# Nanobody substitutions against Sordariales profilin

Target, profilin from Sordariales: MAYAKSFSARYADEKTILDQLNKIFPMSTGVAIIYQRGRFICSTPRELTREESSAIKAAIKANHYDDDGL

Starting nanobody, numbered sequentially along the chain: QVQLVESGGGLVQAGGSLRLSCAASGRTSSTTAMGWFRQAPGKEREFVAVVLLSDGSTDYAHSVKGRFTISRDNAKNTVYLQMNSLKPEDTAVYYCAVKAFLRGVLNWRYWGQGTQVTVSS

Predicted structure:
């Protein structure tokens, strides 16, 4: 059964989330990311841990602040 | 649209070493990872090693950790598997594979034809 977690797309790009999911599930197949209603919805083979979800949010935040002049 | 060609398999005595190579060609822009899988007779195909293209990080099946090393040459679009301290249970057909992100899905989409590794006692 697949599990779902979403992240706001306002300040995030798909590649940032993709790279993090690939790190979390390096051997797995069938991980999906779809854009819907201003959010990226991620389908995963198991529920993301709190730590994993925080790492994704931190990566989004770090990428945003690196482009702070935007 | 990715073609994969493995080489380097063969017969080796237990405790020996082999180095596998996999050259990828074709359109690789959607590639996110390259890796190795293996299949022994009568068993299911199993994961061996992966390298992520995003940052070069690696991961390994528990059974090969400390003995096998995956590496990548970006300029030649080639991945390698250095296999040390080989055991008879490592005997299998080894498959190179490419993980791609297409239509919103991360999948192991492209596979080589495999190369035989046989480890004798």
């Amino acid at each position: 059964m697949a599990y779902a977690k979403s992240f706001s797309a306002r300040y995030a790009d798909e590649k940032t989330i993709l790279d993090q999911l690939n790190k979390i599930f390096p051997m797995s197949t069938g991980v999906a990311i779809i854009y819907q209603r201003g959010r990226f919805i991620c389908s995963t083979p198991r529920e993301l841990t709190r730590e994993e979800s925080s790492a994704i949010k931190a990566a989004i935040k770090a990428n945003h602040y690196d482009d702070d002049g935007l | 649209q990715v073609q994969l060609v493995e080489s380097g398999g063969g017969l080796v005595q237990a405790g020996g070493s082999l180095r596998l190579s996999c050259a990828a060609s074709g359109r690789t822009s959607s590639t996110t990872a390259m890796g190795w899988f293996r299949q022994a007779p009568g068993k299911e195909r199993e994961f061996v090693a992966v390298v992520l293209l995003s940052d070069g990080s690696t991961d390994y099946a528990h059974s090969v950790k400390g003995r096998f090393t995956i590496s990548r040459d970006n300029a030649k679009n080639t991945v390698y598997l250095q296999m040390n301290s080989l055991k008879p249970e490592d005997t299998a057909v080894y498959y190179c594979a490419v993980k791609a992100f297409l239509r919103g899905v991360l999948n192991w989409r492209y596979w080589g034809q495999g190369t035989q590794v046989t480890v004798s006692s």

All structures and outcomes here are computed predictions, and none was measured.

## S54->G and D55->S

The mutant with S54->G and D55->S ranked far lower than the starting design, the first reference. In the binder's CDR2, S54 had rested against target D19, and D55 had formed a salt bridge with target K23. No reliable pose emerged, perhaps because the charge pair was gone and glycine loosened the loop.

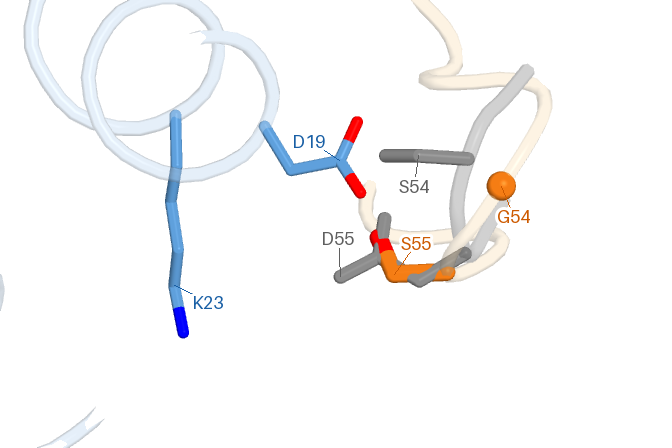
S54->G and D55->S beside target D19 and K23, with old side chains gray, new ones orange and target residues blue. Dashes in these pictures mark polar contacts in a single prediction; the description keeps to bonds found in a majority of the models.

## S54->R and V105->W

Pairing S54->R with V105->W left the design far behind, without a dependable pose. Arginine might have complemented target D19, but it brought positive charge toward target K23. In CDR3, tryptophan may have been too bulky where valine had lain against target G30.

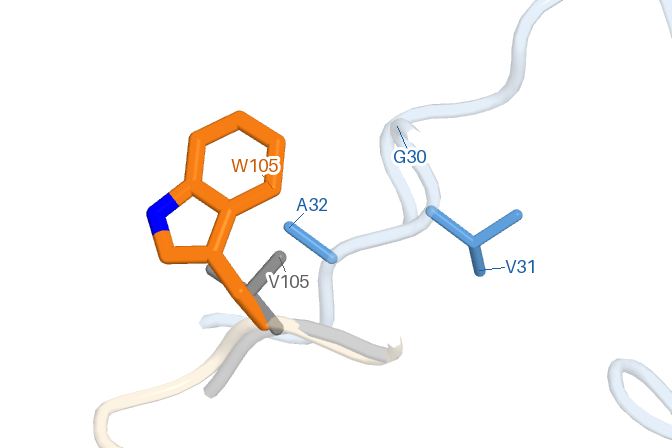
V105->W with target G30, V31 and A32.

## D55->S and K99->R

D55->S with K99->R also ranked far lower. K99, in CDR3, had hydrogen-bonded to target N22 and the backbone of target F25, P26 and S28. Arginine can donate similar bonds, whereas serine cannot replace a salt bridge, but with no trustworthy pose the cause stayed open.

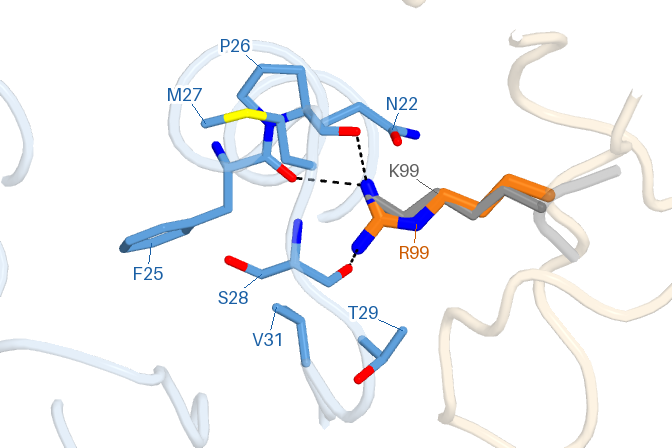
K99->R with target N22 and the F25 to T29 loop.

## K99->L and F101->L

The prediction put K99->L with F101->L far behind and could not place the binder with confidence. Leucine at 99 had no side-chain donor for the target loop. At 101 it offered less surface than the CDR3 phenylalanine that had covered target E14, L18 and I33.

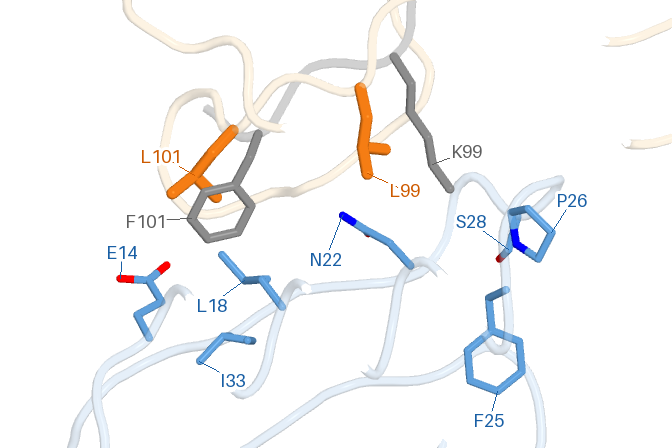
K99->L and F101->L with target E14, L18, N22, P26 and I33.

## N107->D and R109->F

With N107->D and R109->F in CDR3, the mutant ranked higher and became the reference. N107 had hydrogen-bonded to target T29 and the G30 backbone, while aspartate simply lay against T29. Binder V105 and L106 also lost their contacts with target G30, and neither residue at 109 steadily touched the target. The contacts did not explain the gain.

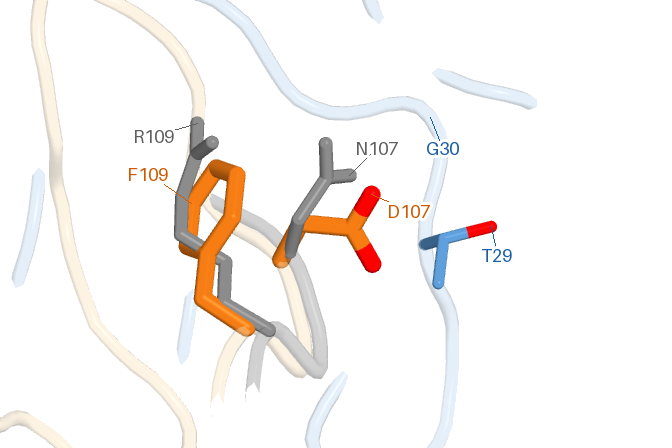
N107->D and R109->F with target T29 and G30.

## S54->E and G104->L

S54->E together with G104->L came out far behind the new reference. Glutamate gained a salt bridge to target K23 but sat close to the like-charged target D19. In CDR3, leucine kept the backbone hydrogen bond to target I33 and added contact with target I34. Charge repulsion, or strain from replacing a flexible glycine, may have outweighed these additions.

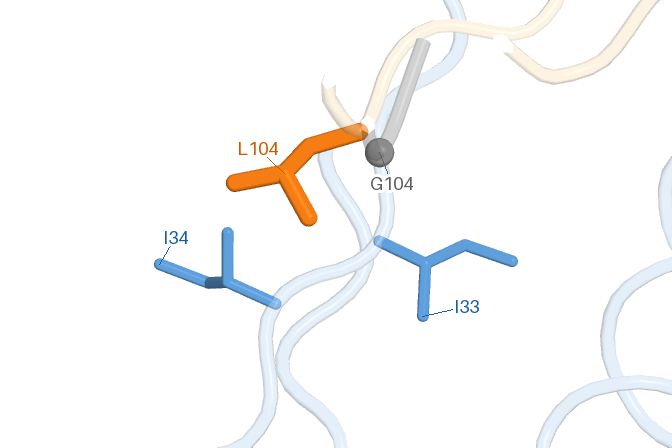
G104->L with target I33 and I34.

## D59->N and L106->H

Combining D59->N and L106->H ranked the design far lower, with its placement unresolved. D59, in CDR2, had touched target P26. L106, in CDR3, had nestled against target L18, N22 and V31 and bonded backbone to backbone with V31. A polar histidine probably suited that largely hydrophobic patch poorly, though it was not tested alone.

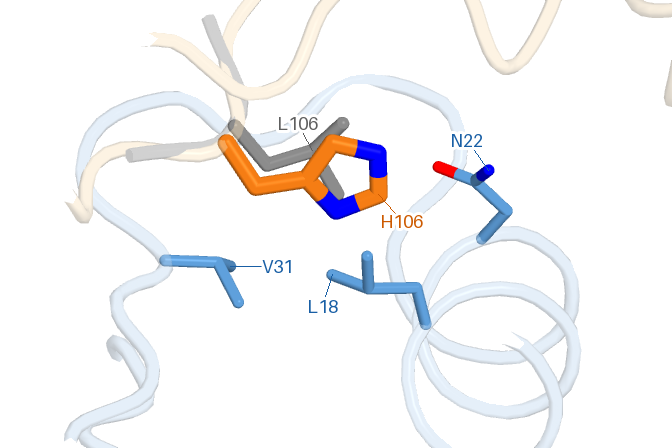
L106->H with target L18, N22 and V31.

## G104->I and V105->E

The G104->I and V105->E mutant ranked lower. Isoleucine, like leucine before it, kept the backbone bond to target I33 and reached target I34. Glutamate only grazed target V31 and A32, as valine had. With these contacts preserved, the cost may have lain in the loop's shape without glycine.

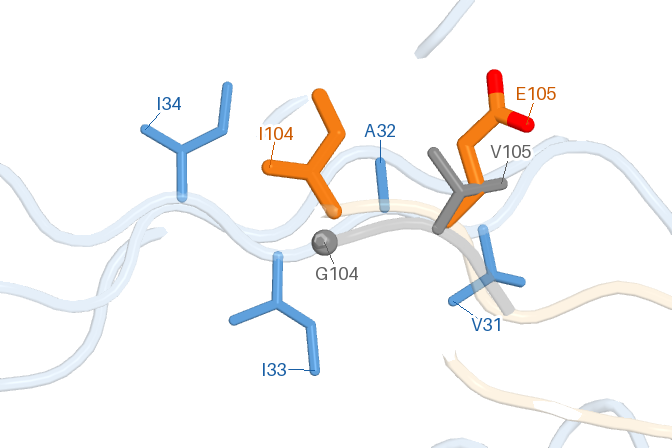
G104->I and V105->E with target V31 through I34.

## D55->Q and F101->R

D55->Q plus F101->R fell far behind in the prediction and yielded no convincing pose. Glutamine lacked the charge to pair with target K23. Arginine could in principle have paired with target E14, but was a poor chemical substitute for an aromatic ring against target L18 and I33.

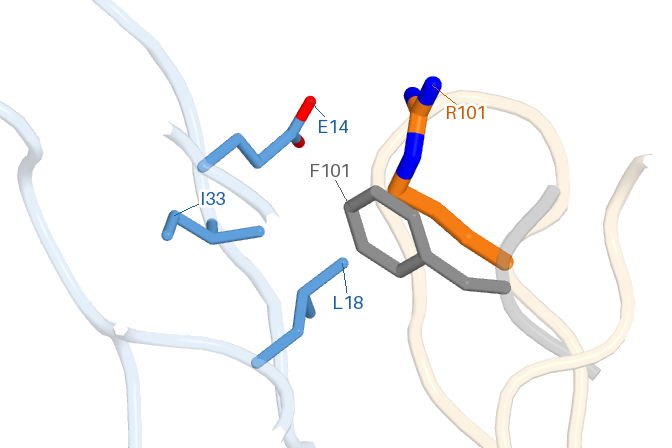
F101->R with target E14, L18 and I33.

## T32->Q and K99->M

Introducing T32->Q and K99->M gave a far lower ranking, again without a settled pose. T32, in CDR1, had hydrogen-bonded to target N22 through both backbone and side chain, and glutamine may have been too long for that geometry. Methionine resembled lysine in shape but lacked its donor group.

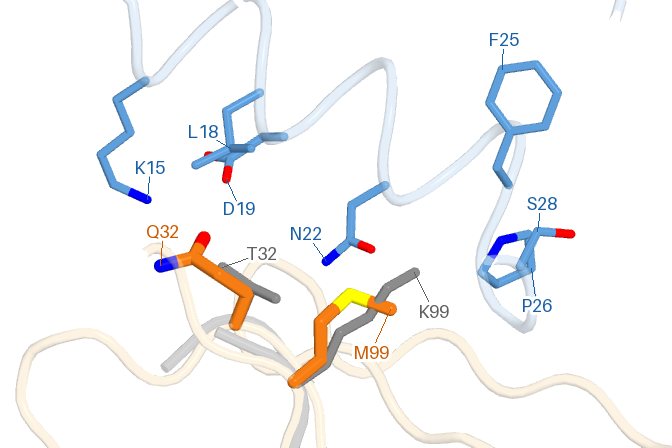
T32->Q and K99->M, overlaid on the reference pose, with target N22, F25, P26 and S28.

## K99->R and F109->H

A mutant carrying K99->R and F109->H came out far behind, and its pose was uncertain. Arginine retained the charge and donor capacity at 99, and F109 had made no steady target contact. The old contacts offered no clear explanation, although histidine might have disturbed the binder's own CDR3 packing.

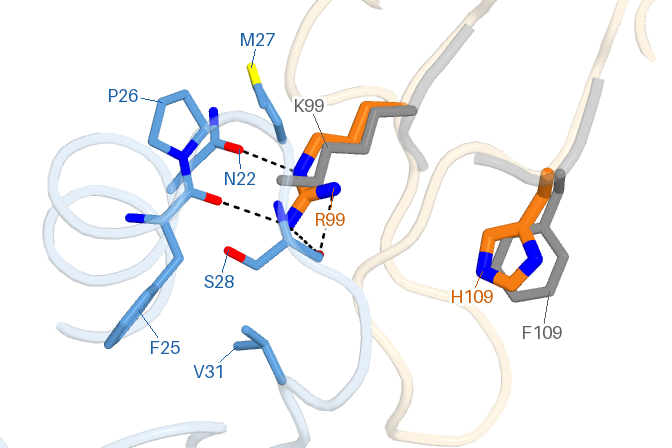
K99->R and F109->H with target N22 and F25 through S28.

## A33->G and K99->R

A33->G with K99->R came out ahead and was kept as the reference. Arginine preserved lysine's hydrogen bonds and added packing against target P26 and M27, while binder W108 also settled against M27. In CDR1, glycine gave up alanine's faint contact with target N22. Removing that methyl may have made room for arginine, which had fared poorly in both mutants that retained binder A33, though each carried another substitution.

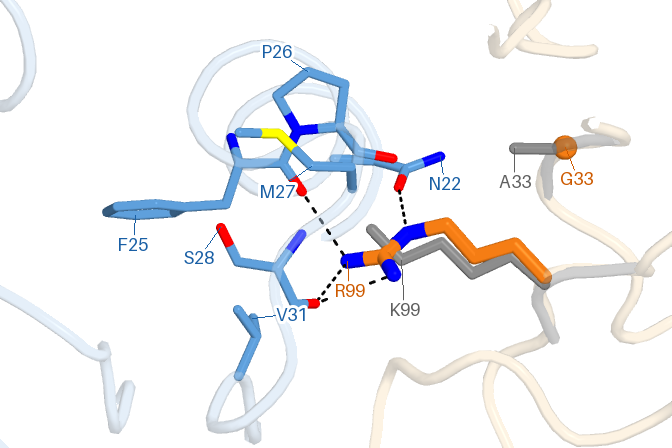
A33->G and K99->R with target N22, F25, P26, M27 and S28.

## T32->S and R99->K

T32->S with the reversion R99->K ranked far below that reference. Serine kept only the backbone hydrogen bond to target N22. Lysine lost the bond to target S28 and the packing on target P26 and M27, although binder L52 now reached P26. A looser hold on both N22 and the loop was a plausible cause.

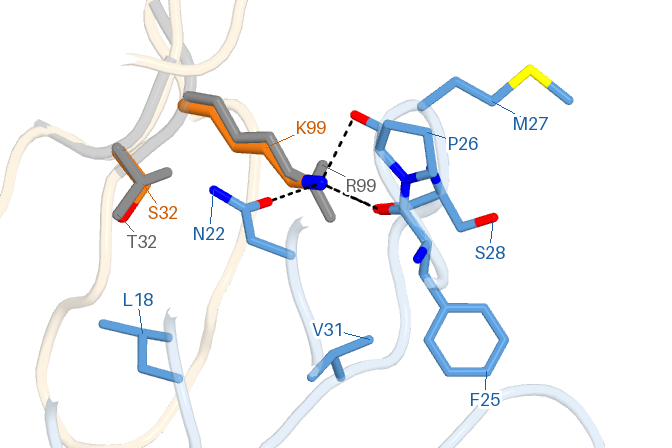
T32->S and R99->K with target N22, P26, M27 and S28.

## T32->I and L52->R

The pair T32->I and L52->R finished far behind. Isoleucine traded hydrogen bonds with target N22 for packing on target L18 and N22. In CDR2, arginine kept leucine's contacts with target N22 and K23 and bonded to the N22 backbone, but put positive charge beside K23. Binder W108 gained a bond to the target P26 backbone, while D59 lost P26 and R99 lost target M27, suggesting a less favorable fit around the loop.

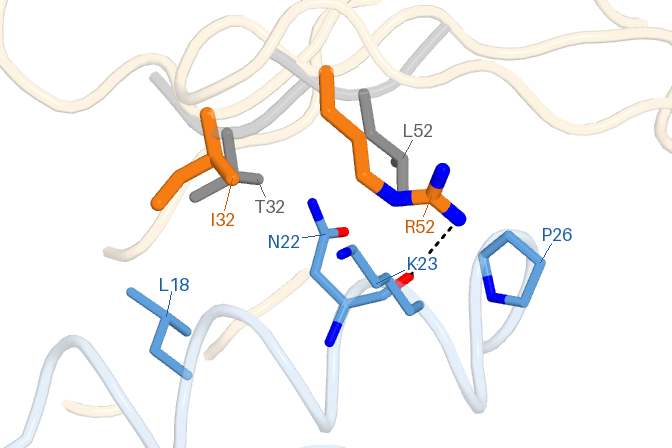
T32->I and L52->R with target L18, N22, K23 and P26.

## D55->E and L106->I

D55->E and L106->I together ranked far lower. Glutamate maintained the salt bridge with target K23. Isoleucine held its contacts with target L18 and V31 but no longer touched target N22. Such small differences hardly accounted for the drop, and hinted that side-chain shape mattered at one or both positions.

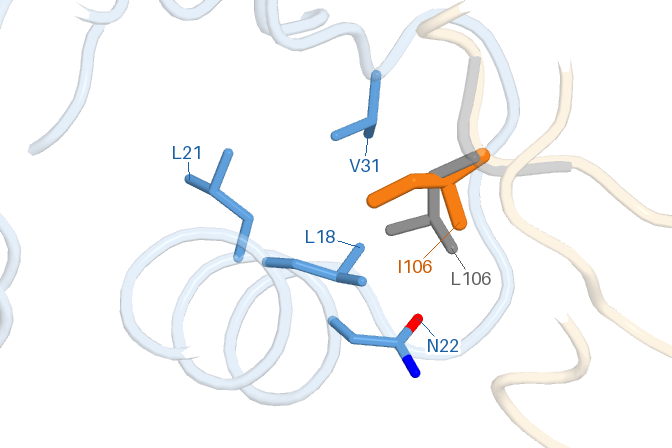
L106->I with target L18, L21, N22 and V31.

## R99->L and D107->I

With R99->L and D107->I, the design landed far behind and had no credible pose. Leucine could not supply arginine's hydrogen bonds, echoing the earlier nonpolar residues at 99. Isoleucine also replaced a charged residue beside target T29, and its share in the result was unknown.

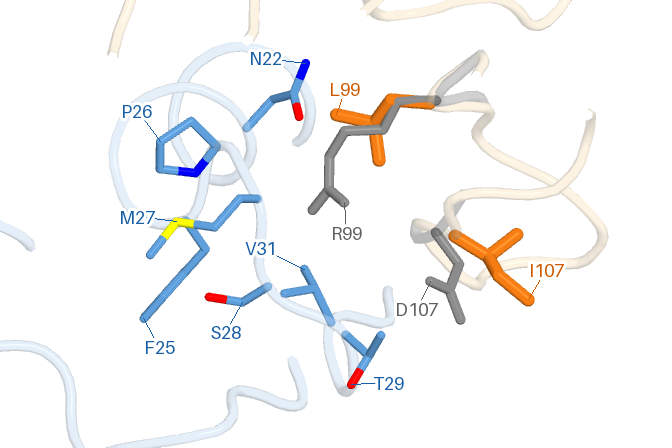
R99->L and D107->I, overlaid on the reference pose, with target N22 and F25 through T29.

## S54->V and D59->F

S54->V combined with D59->F ranked higher and became the reference. Valine lay against target D19 as serine had, and phenylalanine took over aspartate's contact with target P26. Aromatic rings pack well on proline, which may explain the gain, but a contribution from the compact, uncharged valine could not be excluded.

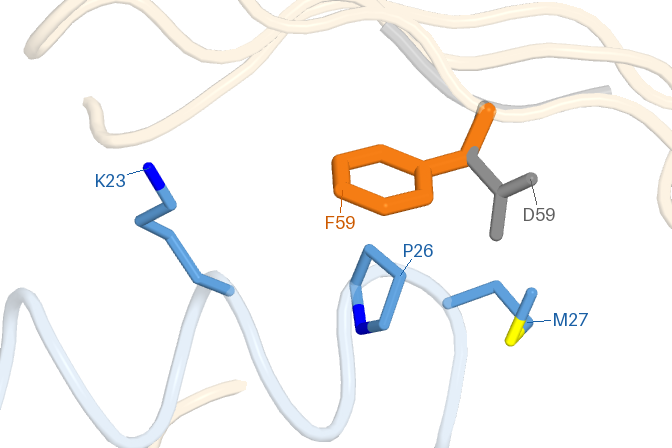
D59->F with target K23, P26 and M27.

## F101->P and L106->A

The prediction ranked F101->P with L106->A far lower and found no reliable pose. Both substitutions shrank side chains that had covered target L18, along with target I33 for F101 and V31 for L106. That probably left the hydrophobic patch poorly covered, and proline may also have bent CDR3.

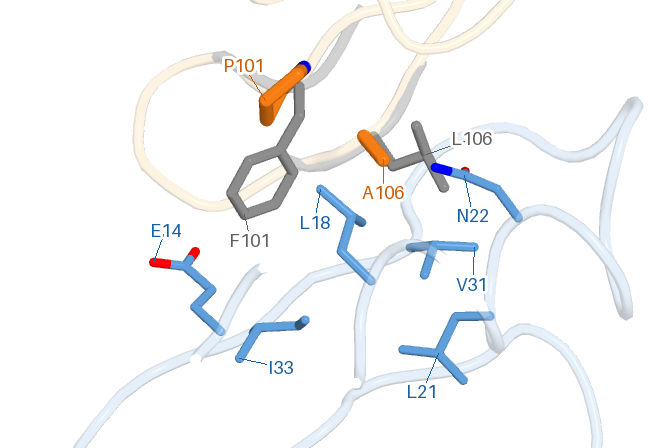
F101->P and L106->A with target E14, L18, N22, V31 and I33.

## The final design

The best design carried A33->G, S54->V, D59->F, K99->R, N107->D and R109->F. It ranked far higher than the start and had a confidently predicted interface.

Final sequence: QVQLVESGGGLVQAGGSLRLSCAASGRTSSTTGMGWFRQAPGKEREFVAVVLLVDGSTFYAHSVKGRFTISRDNAKNTVYLQMNSLKPEDTAVYYCAVRAFLRGVLDWFYWGQGTQVTVSS

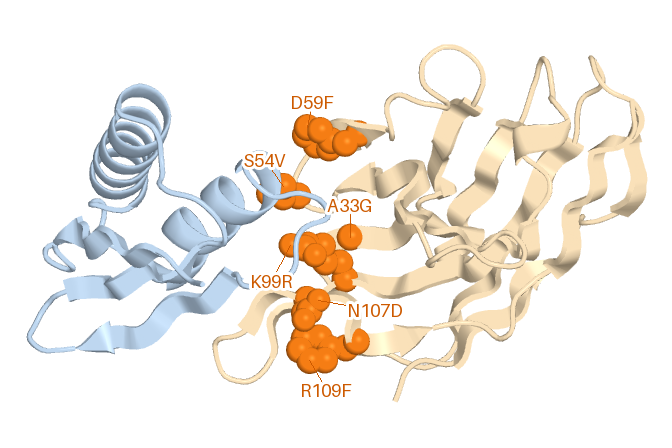
The final complex, with the target pale blue, the binder pale orange and side chains that differ from the start as orange spheres.

## What the target wants

Every substitution was tested in a pair, so preferences at single positions remain inferences. The predictions favored a positively charged donor at binder position 99 for target N22 and the F25 to S28 backbone, best as arginine accompanied by G33. Binder F101 and L106 covered the hydrophobic patch of target L18, V31 and I33, while the backbones of G104 and L106 bonded to the target strand.

Along the target helix, the predictions favored binder T32 and L52 at N22, aspartate at 55 opposite K23, and a compact, uncharged residue such as valine at 54. Around the target loop, they favored F59 alongside V50 on P26, F47 and W108 on M27, and D107 at T29, paired with F109.

The predictions disfavored mutants with a nonpolar residue at 99, a charge or glycine at 54, a bulky side chain at 104, or any tested replacement of T32, D55, F101 or L106.